Target, a DUF234 domain-containing protein from Euryarchaeota: MGRWWHKGEEIDIVALNKETREIAIFECKWSRVDEKRAERILDSLKNKAPLLKWYNGKRKEYYGVVGKTIEGKENLREKGYLVFDLKDLESVSF

Starting binder, a nanobody: QVQLVESGGGLVQAGGSLRLSCAASGSISIINIMGWYRQAPGKQRELVAAIFPLGSIKYADSVKGRFTLSRDNAKNTVYLQMNSLKPEDTAVYYCNVLSLRRYWGQGTQVTVSS

Here is the predicted structure of the unmutated complex.
């Protein structure tokens, strides 16, 4: 897991699982992120993914955002995006 | 399908130590939040410690300096090392994994006697 850059592009987090050929591409925004901004960030990550030369076309890709607060997390998760914020840690009722 | 297997709870004297482990199996995303919550009788389930995808860890104020969360990514396992245990740490401890959905373990009892 680490930062990646190529030709002026930067991705905050790249994580690999070599056994499952999975790659996760993340951006960290320590701010409030509304759903439309989260979607723009996720779209940008999708556009950068092909520049990561590791089993391209033969890997499972995940895209995500980590933020202070993210609006629309349920909808984003239904679309298959991995989204996490500080509210995810609050006390939880069963 | 995700399954969480917790171990390491039990009875210990105040000042003692316990180490909890939680192994996650099944279709888990490689990016998730993993951690521990606890629930004492008559109280809400509260955060103890959680590790974010970047490796940053959030601890409840009541356990800072006494508890250490760690993760073995290869085994999809988190460990909670609990030192200097106090009677107020007595609770059922639940493993939690958050990815596309939130998953809970069945809970493991920790009892700290005076």

The site spans a set of target strands bearing I13, A24, F26, Y62, L82 and F84, helical residues including R77, D88 and L89, and the tail that ends at F94. The nanobody's three CDR loops gather around the strands and helices, while its framework meets the tail. Residues are numbered sequentially along each chain, not by an antibody scheme.

Every structure and binding effect here is computed, and none is measured. Each step makes one substitution in the working design, the best binder predicted so far.

## Step 1: position 53 in CDR2

Is P53→W a poorer binder than the starting design? Prediction: yes, poorer.

Proline rests against target F84, and tryptophan adds F26. But binder S29 leaves target L82, and binder I30 leaves I23 and A24, suggesting that the large ring displaces CDR1.

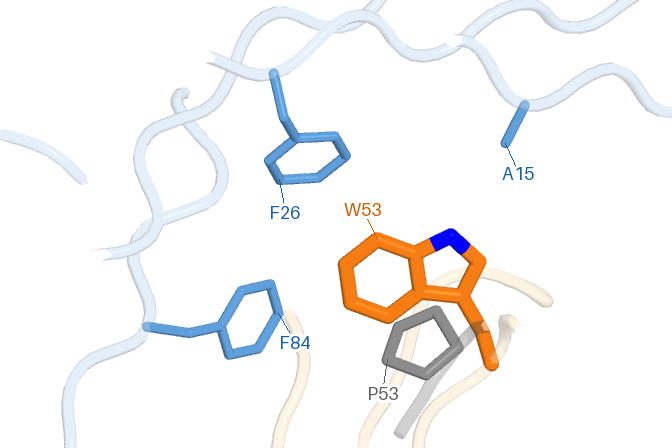
P53→W near target F26 and F84, with the old binder laid onto the new pose, the old side chain gray, the new one orange and target residues blue. The close-ups each come from a single predicted structure, whose polar contacts are dashed; only those that persist from model to model count as bonds in the text.

## Step 2: position 99 in CDR3

Is S99→P a gain, a loss or neutral for binding? Prediction: a large loss.

Serine only grazes target R77, L82 and F84. The proline variant cannot be placed reliably, so contacts offer no explanation. Proline restricts the backbone and might distort the loop.

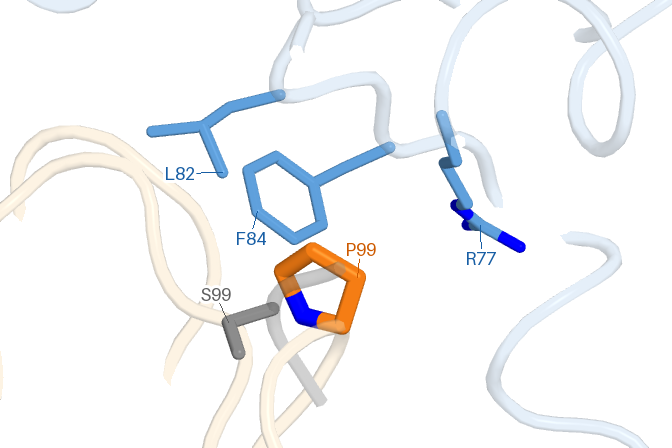
S99→P laid onto the earlier design's pose, near target R77, L82 and F84.

## Step 3: position 50 in CDR2

Should A50→Y be avoided? Prediction: yes, binding drops.

Tyrosine presses against target L89, which alanine only brushes, and binder Y37 gains a hydrogen bond to the target's E90 backbone. However, binder I31 and F52 lose target F84 and D85, respectively. The added bulk may unsettle its neighbours.

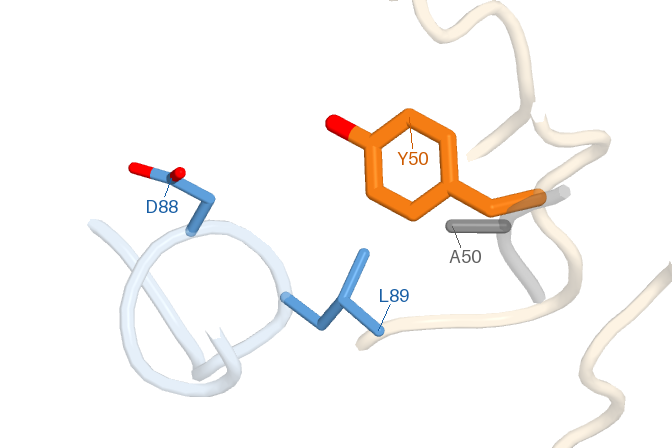
A50→Y beside target D88 and L89.

## Step 4: position 33 in CDR1

Which way, if any, does I33→F move binding? Prediction: downward.

Phenylalanine keeps isoleucine's contact with target F84 and reaches L89. As in step 3, though, binder I31 loses target F84 and binder F52 loses D85, hinting at crowding.

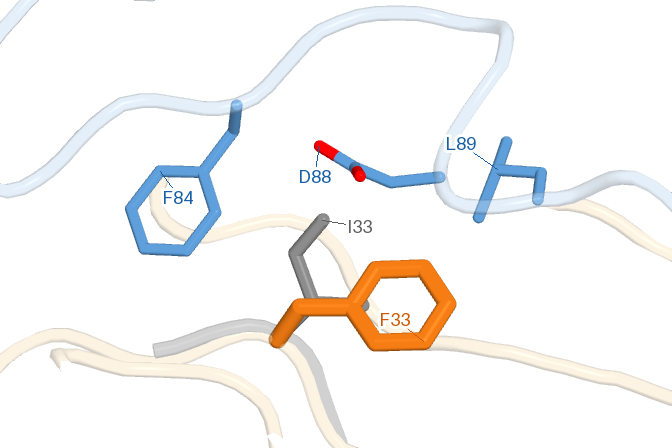
I33→F beside target F84, D88 and L89.

## Step 5: position 30 in CDR1

Does I30→A bind more poorly than the working design? Prediction: yes, more poorly.

Isoleucine lies across target A15 to N17 and E22 to A24. Alanine barely reaches E22, and binder I31 also slips off target F84. A methyl group seems too small to cover this patch.

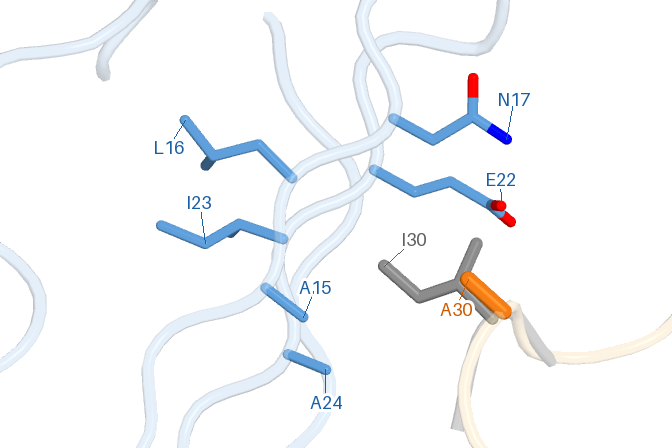
I30→A with target A15 to N17 and E22 to A24.

## Step 6: position 54 in CDR2

Does L54→F count as a gain, a loss or neutral? Prediction: a gain.

Leucine touches target I13 and C28. Phenylalanine keeps I13 and exchanges C28 for M1, F26 and V66. Its broad ring probably fills this hydrophobic patch better, even though binder I30 loses target A15 and L16. F54 enters the working design.

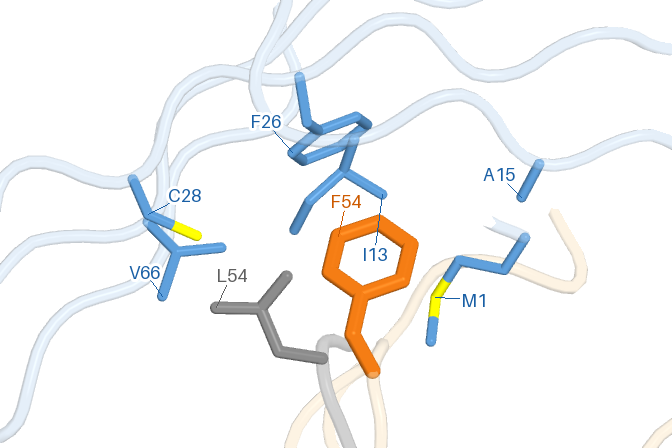
L54→F among target M1, I13, F26, C28 and V66.

## Step 7: position 29 in CDR1

Is S29→T one to avoid? Prediction: no, it boosts binding.

In this background, both side chains meet target Y62 and L82. The new contacts lie elsewhere: binder I30 with target L16, binder I33 with L89, and binder P53 with V66. Threonine's extra methyl may help seat the loop, and T29 is carried forward.

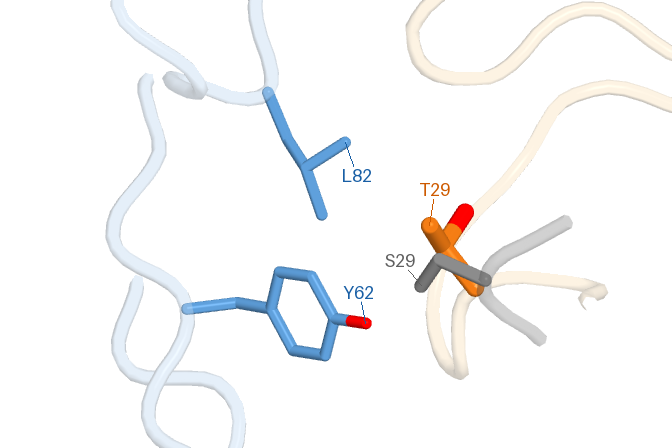
S29→T beside target Y62 and L82.

## Step 8: position 53 in CDR2

In what direction, if any, does P53→L shift binding? Prediction: downward.

Proline now touches target V66 and F84, and leucine keeps only F84. Binder L100 picks up target Y81, but binder I33, F52 and F54 lose target L89, D85 and F26, respectively. Proline's compact, rigid ring may hold its neighbours in place.

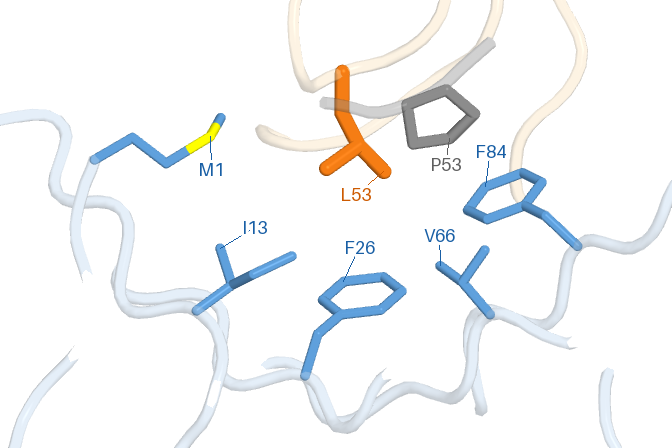
P53→L near target F26, V66 and F84.

## Step 9: position 31 in CDR1

Is the I31→Q variant a poorer binder? Prediction: yes, much poorer.

Glutamine retains isoleucine's contacts with target A24 and F26 and adds A15. The likely problem is chemistry: burying a polar amide against nonpolar residues strips away its water without offering replacement hydrogen bonds.

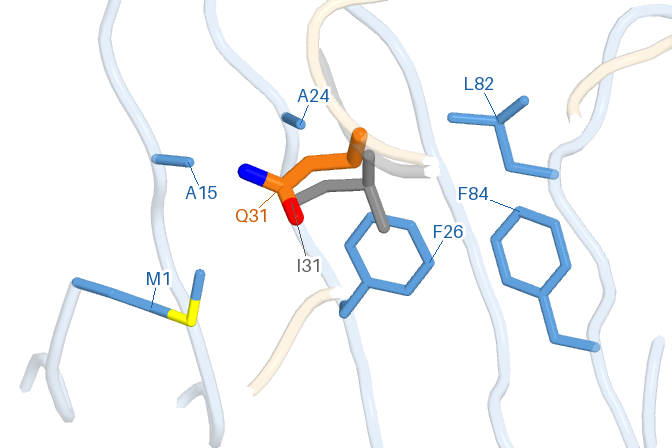
I31→Q near target A15, A24 and F26.

## Step 10: position 52 in CDR2

Gain, loss or neutral: which label fits F52→M? Prediction: neutral.

Phenylalanine now touches target W30, V66, F84, D85 and L89, whereas methionine holds only L89. The contacts do not explain why so little changes. The working design keeps F52.

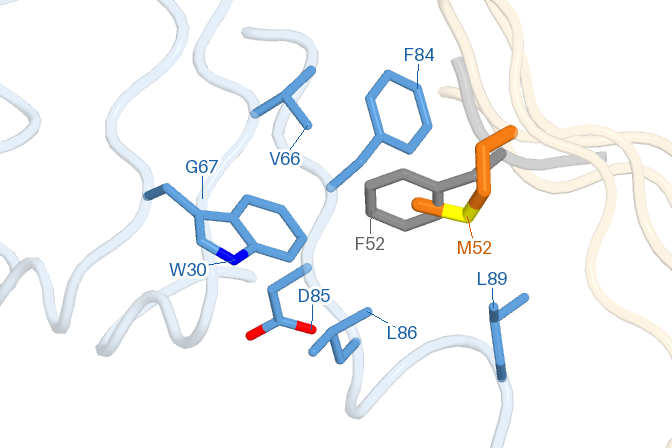
F52→M among target W30, V66, F84, D85 and L89.

## Step 11: position 30 in CDR1

Should I30→L be avoided? Prediction: no, binding improves.

Leucine keeps target A24 and Y62 while moving from A15, L16 and N17 to E22 and I23. Binder I31 regains target F84 and binder Y37 hydrogen-bonds to the E90 backbone, although binder P53 loses V66. Since the two side chains are the same size, shape probably makes the difference. L30 joins the working design.

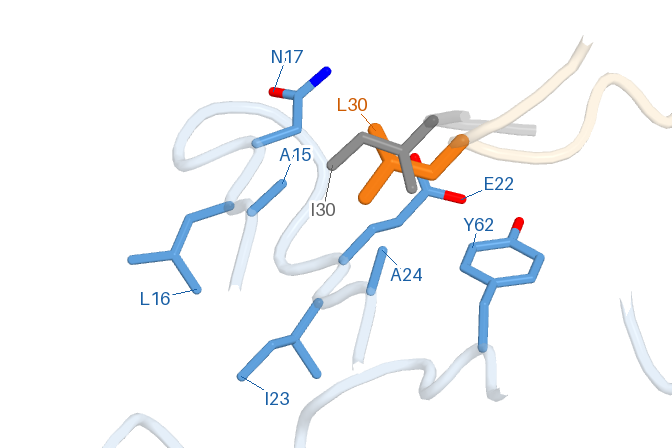
I30→L with target A15 to N17, E22 to A24 and Y62.

## Step 12: position 99 in CDR3

Which way, if any, does S99→V move binding? Prediction: sharply downward.

Like serine, valine only skims target R77, L82 and F84. Binder L30 trades target Y62 for N17, and binder I31 loses A24. The effect looks indirect, perhaps arising from a change in loop shape.

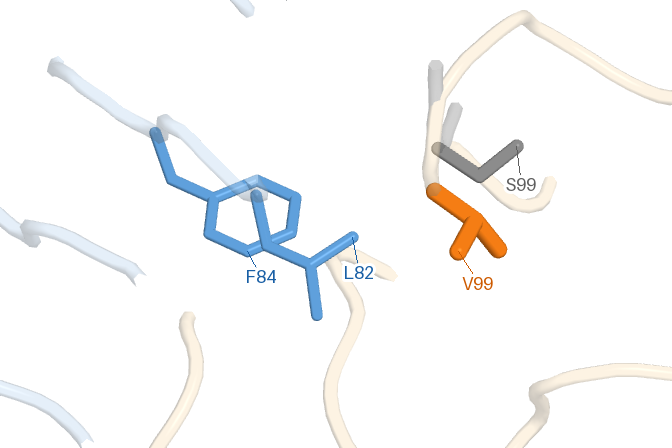
S99→V near target L82 and F84.

## Step 13: position 33 in CDR1

Does I33→V make a poorer binder? Prediction: yes, far poorer.

Isoleucine now bridges target F84 and L89, but valine, one carbon shorter, reaches only F84. Binder T29 and L30 both leave target Y62, with L30 picking up A15 to N17, and binder Y37 loses its bond to E90. A small gap apparently has distant consequences.

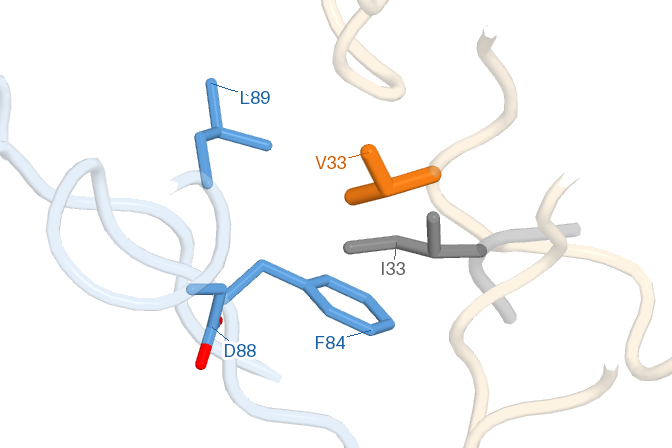
I33→V beside target F84, D88 and L89.

## Step 14: position 29 in CDR1

Is T29→M a gain, a loss or neutral? Prediction: a large loss.

Methionine meets the same target residues as threonine, Y62 and L82, but binder L30 loses Y62. The framework's hydrogen bonds also shift, binder Y37 from target E90 to L89 and binder R45 from V92 to S91. The longer side chain may nudge the whole nanobody out of position.

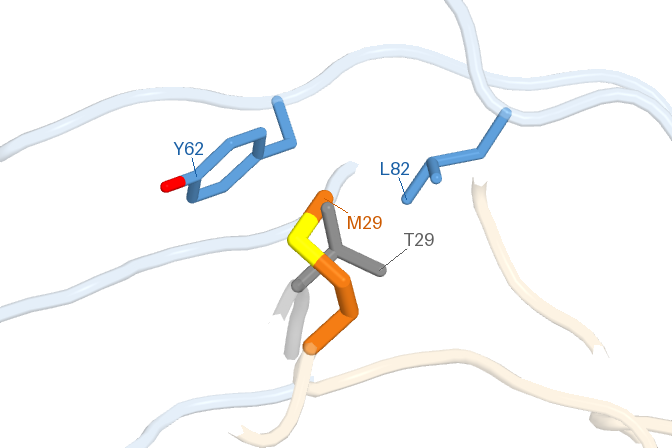
T29→M beside target Y62 and L82.

## Step 15: position 99 in CDR3

Is S99→H best avoided? Prediction: yes, binding falls.

Histidine, like serine, has little contact with target R77, L82 and F84. Binder L30 swaps target Y62 for A15 and L16, and binder Y37 loses its bond to E90. With proline and valine also faring poorly, a small, adaptable residue seems to suit this loop.

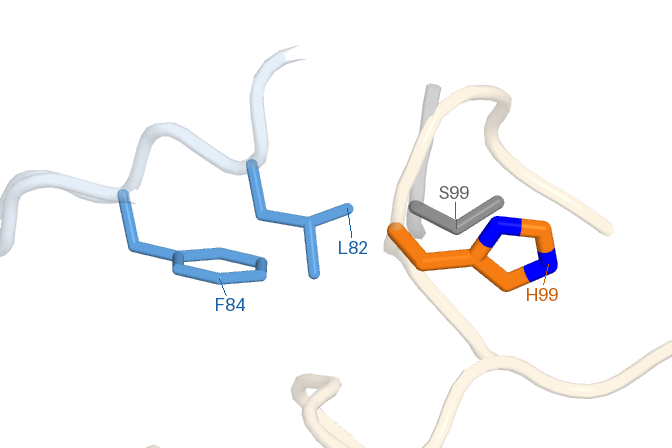
S99→H near target L82 and F84.

## Step 16: position 33 in CDR1

In the updated working design, which way does I33→F move binding? Prediction: downward again.

The ring adds target D88 to isoleucine's F84 and L89. Yet binder I31 once more loses target F84, and binder Y37 loses its bond to E90. Taken with the valine result, this suggests a space closely matched to isoleucine.

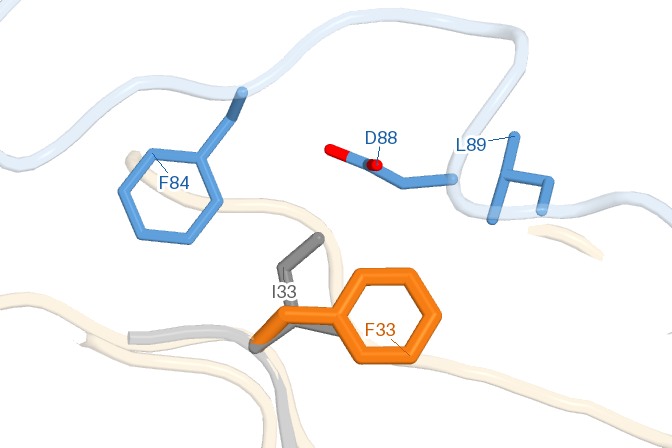
I33→F in the updated design, beside target F84, D88 and L89.

## Step 17: position 53 in CDR2

Is P53→F a poorer binder than the working design? Prediction: yes, by a wide margin.

Phenylalanine adds target M1 and F26 to proline's F84. Target L82 passes from binder T29 to I31, and binder L30 loses target I23 and A24. As with tryptophan, extra local contact seems to come at CDR1's expense.

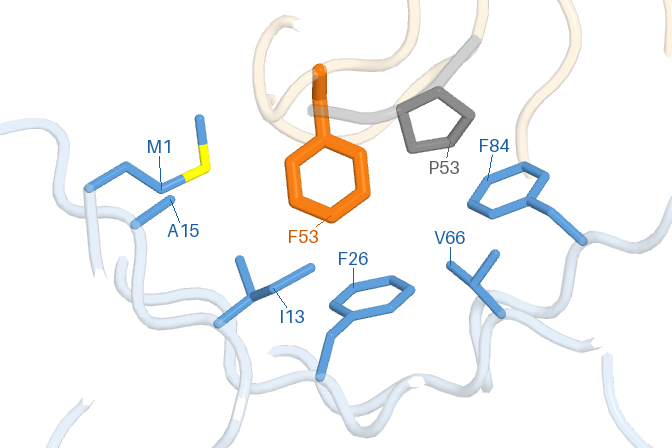
P53→F near target M1, F26 and F84.

## Step 18: position 98 in CDR3

Does L98→S rate as a gain, a loss or neutral? Prediction: a large loss.

Leucine nestles against target R77, F84 and D88, while serine hardly reaches F84. Binder Y37 gains a bond to the target's L89 backbone, but binder L30 loses I23, A24 and Y62. Leucine probably acts as a hydrophobic anchor that a short, polar residue cannot replace.

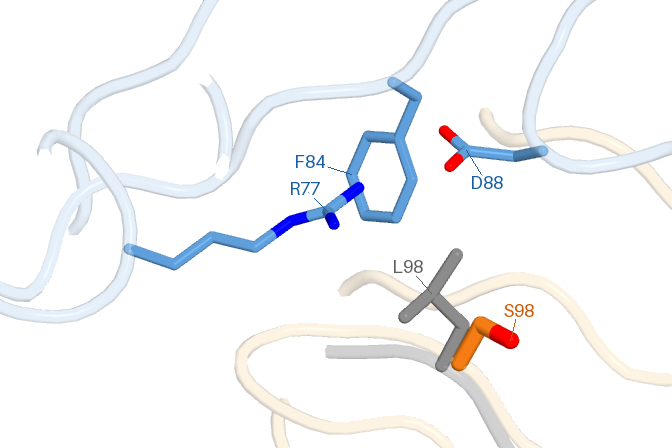
L98→S beside target R77, F84 and D88.

## Step 19: position 30 in CDR1

Should L30→M be avoided? Prediction: not necessarily, as binding is about the same.

Methionine preserves leucine's contacts with target E22, I23, A24 and Y62 and adds A15 and N17. Its flexibility may offset the wider reach. The working design keeps L30.

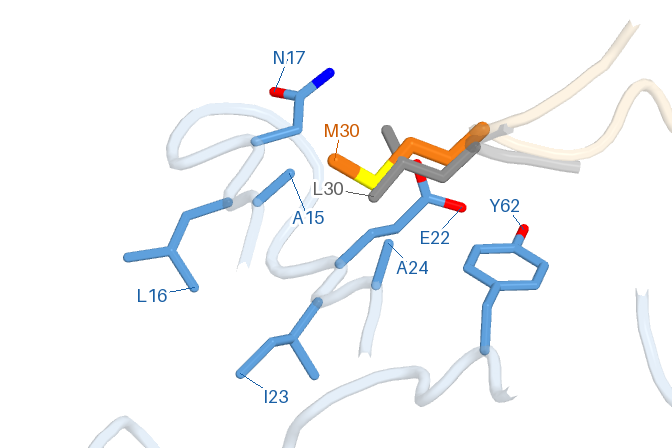
L30→M with target A15, N17, E22 to A24 and Y62.

## The overall best

The best design combines S29→T + I30→L + L54→F. It is predicted to bind far better than the start, with a confidently modelled interface.

Final sequence: QVQLVESGGGLVQAGGSLRLSCAASGSITLINIMGWYRQAPGKQRELVAAIFPFGSIKYADSVKGRFTLSRDNAKNTVYLQMNSLKPEDTAVYYCNVLSLRRYWGQGTQVTVSS

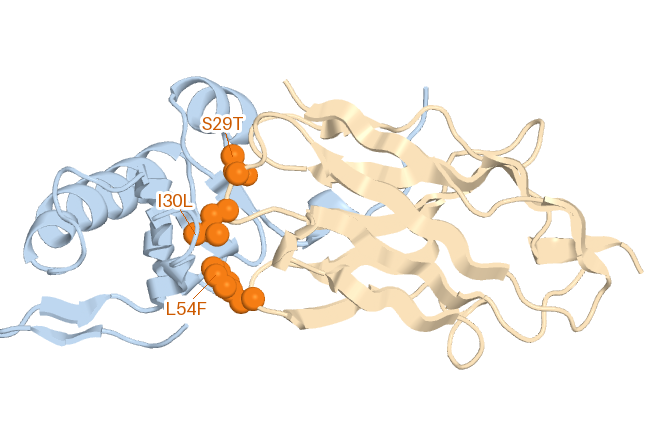
The final complex, with the target pale blue, the binder pale orange and side chains that differ from the start as orange spheres.

## What this target wants

The predictions favor closely fitted hydrophobic side chains around target F26 and F84. On the binder, that means I31 against A24 and F26, I33 between F84 and L89, and L98 against R77, F84 and D88. An aromatic ring at binder position 54 suits the target's M1, I13, F26 and V66 patch. Beside target Y62, they favor threonine at 29 and leucine or methionine at 30. Position 52 accepts either phenylalanine or methionine.

In the final model, binder Y37, Q44, R45 and R102 supply hydrogen bonds along the target from D88 to S93, and binder W104 rests on V92 and F94. These positions are never varied, so their preferences remain untested.

The predictions argue for keeping binder P53 and S99, and against polar replacements at 31 or 98, extra bulk at 33 or 50, a long side chain at 29, and shortening 30 or 33. Above all, they favor side chains that fit without dislodging their neighbours, since several substitutions that touch more of the target are predicted to weaken binding.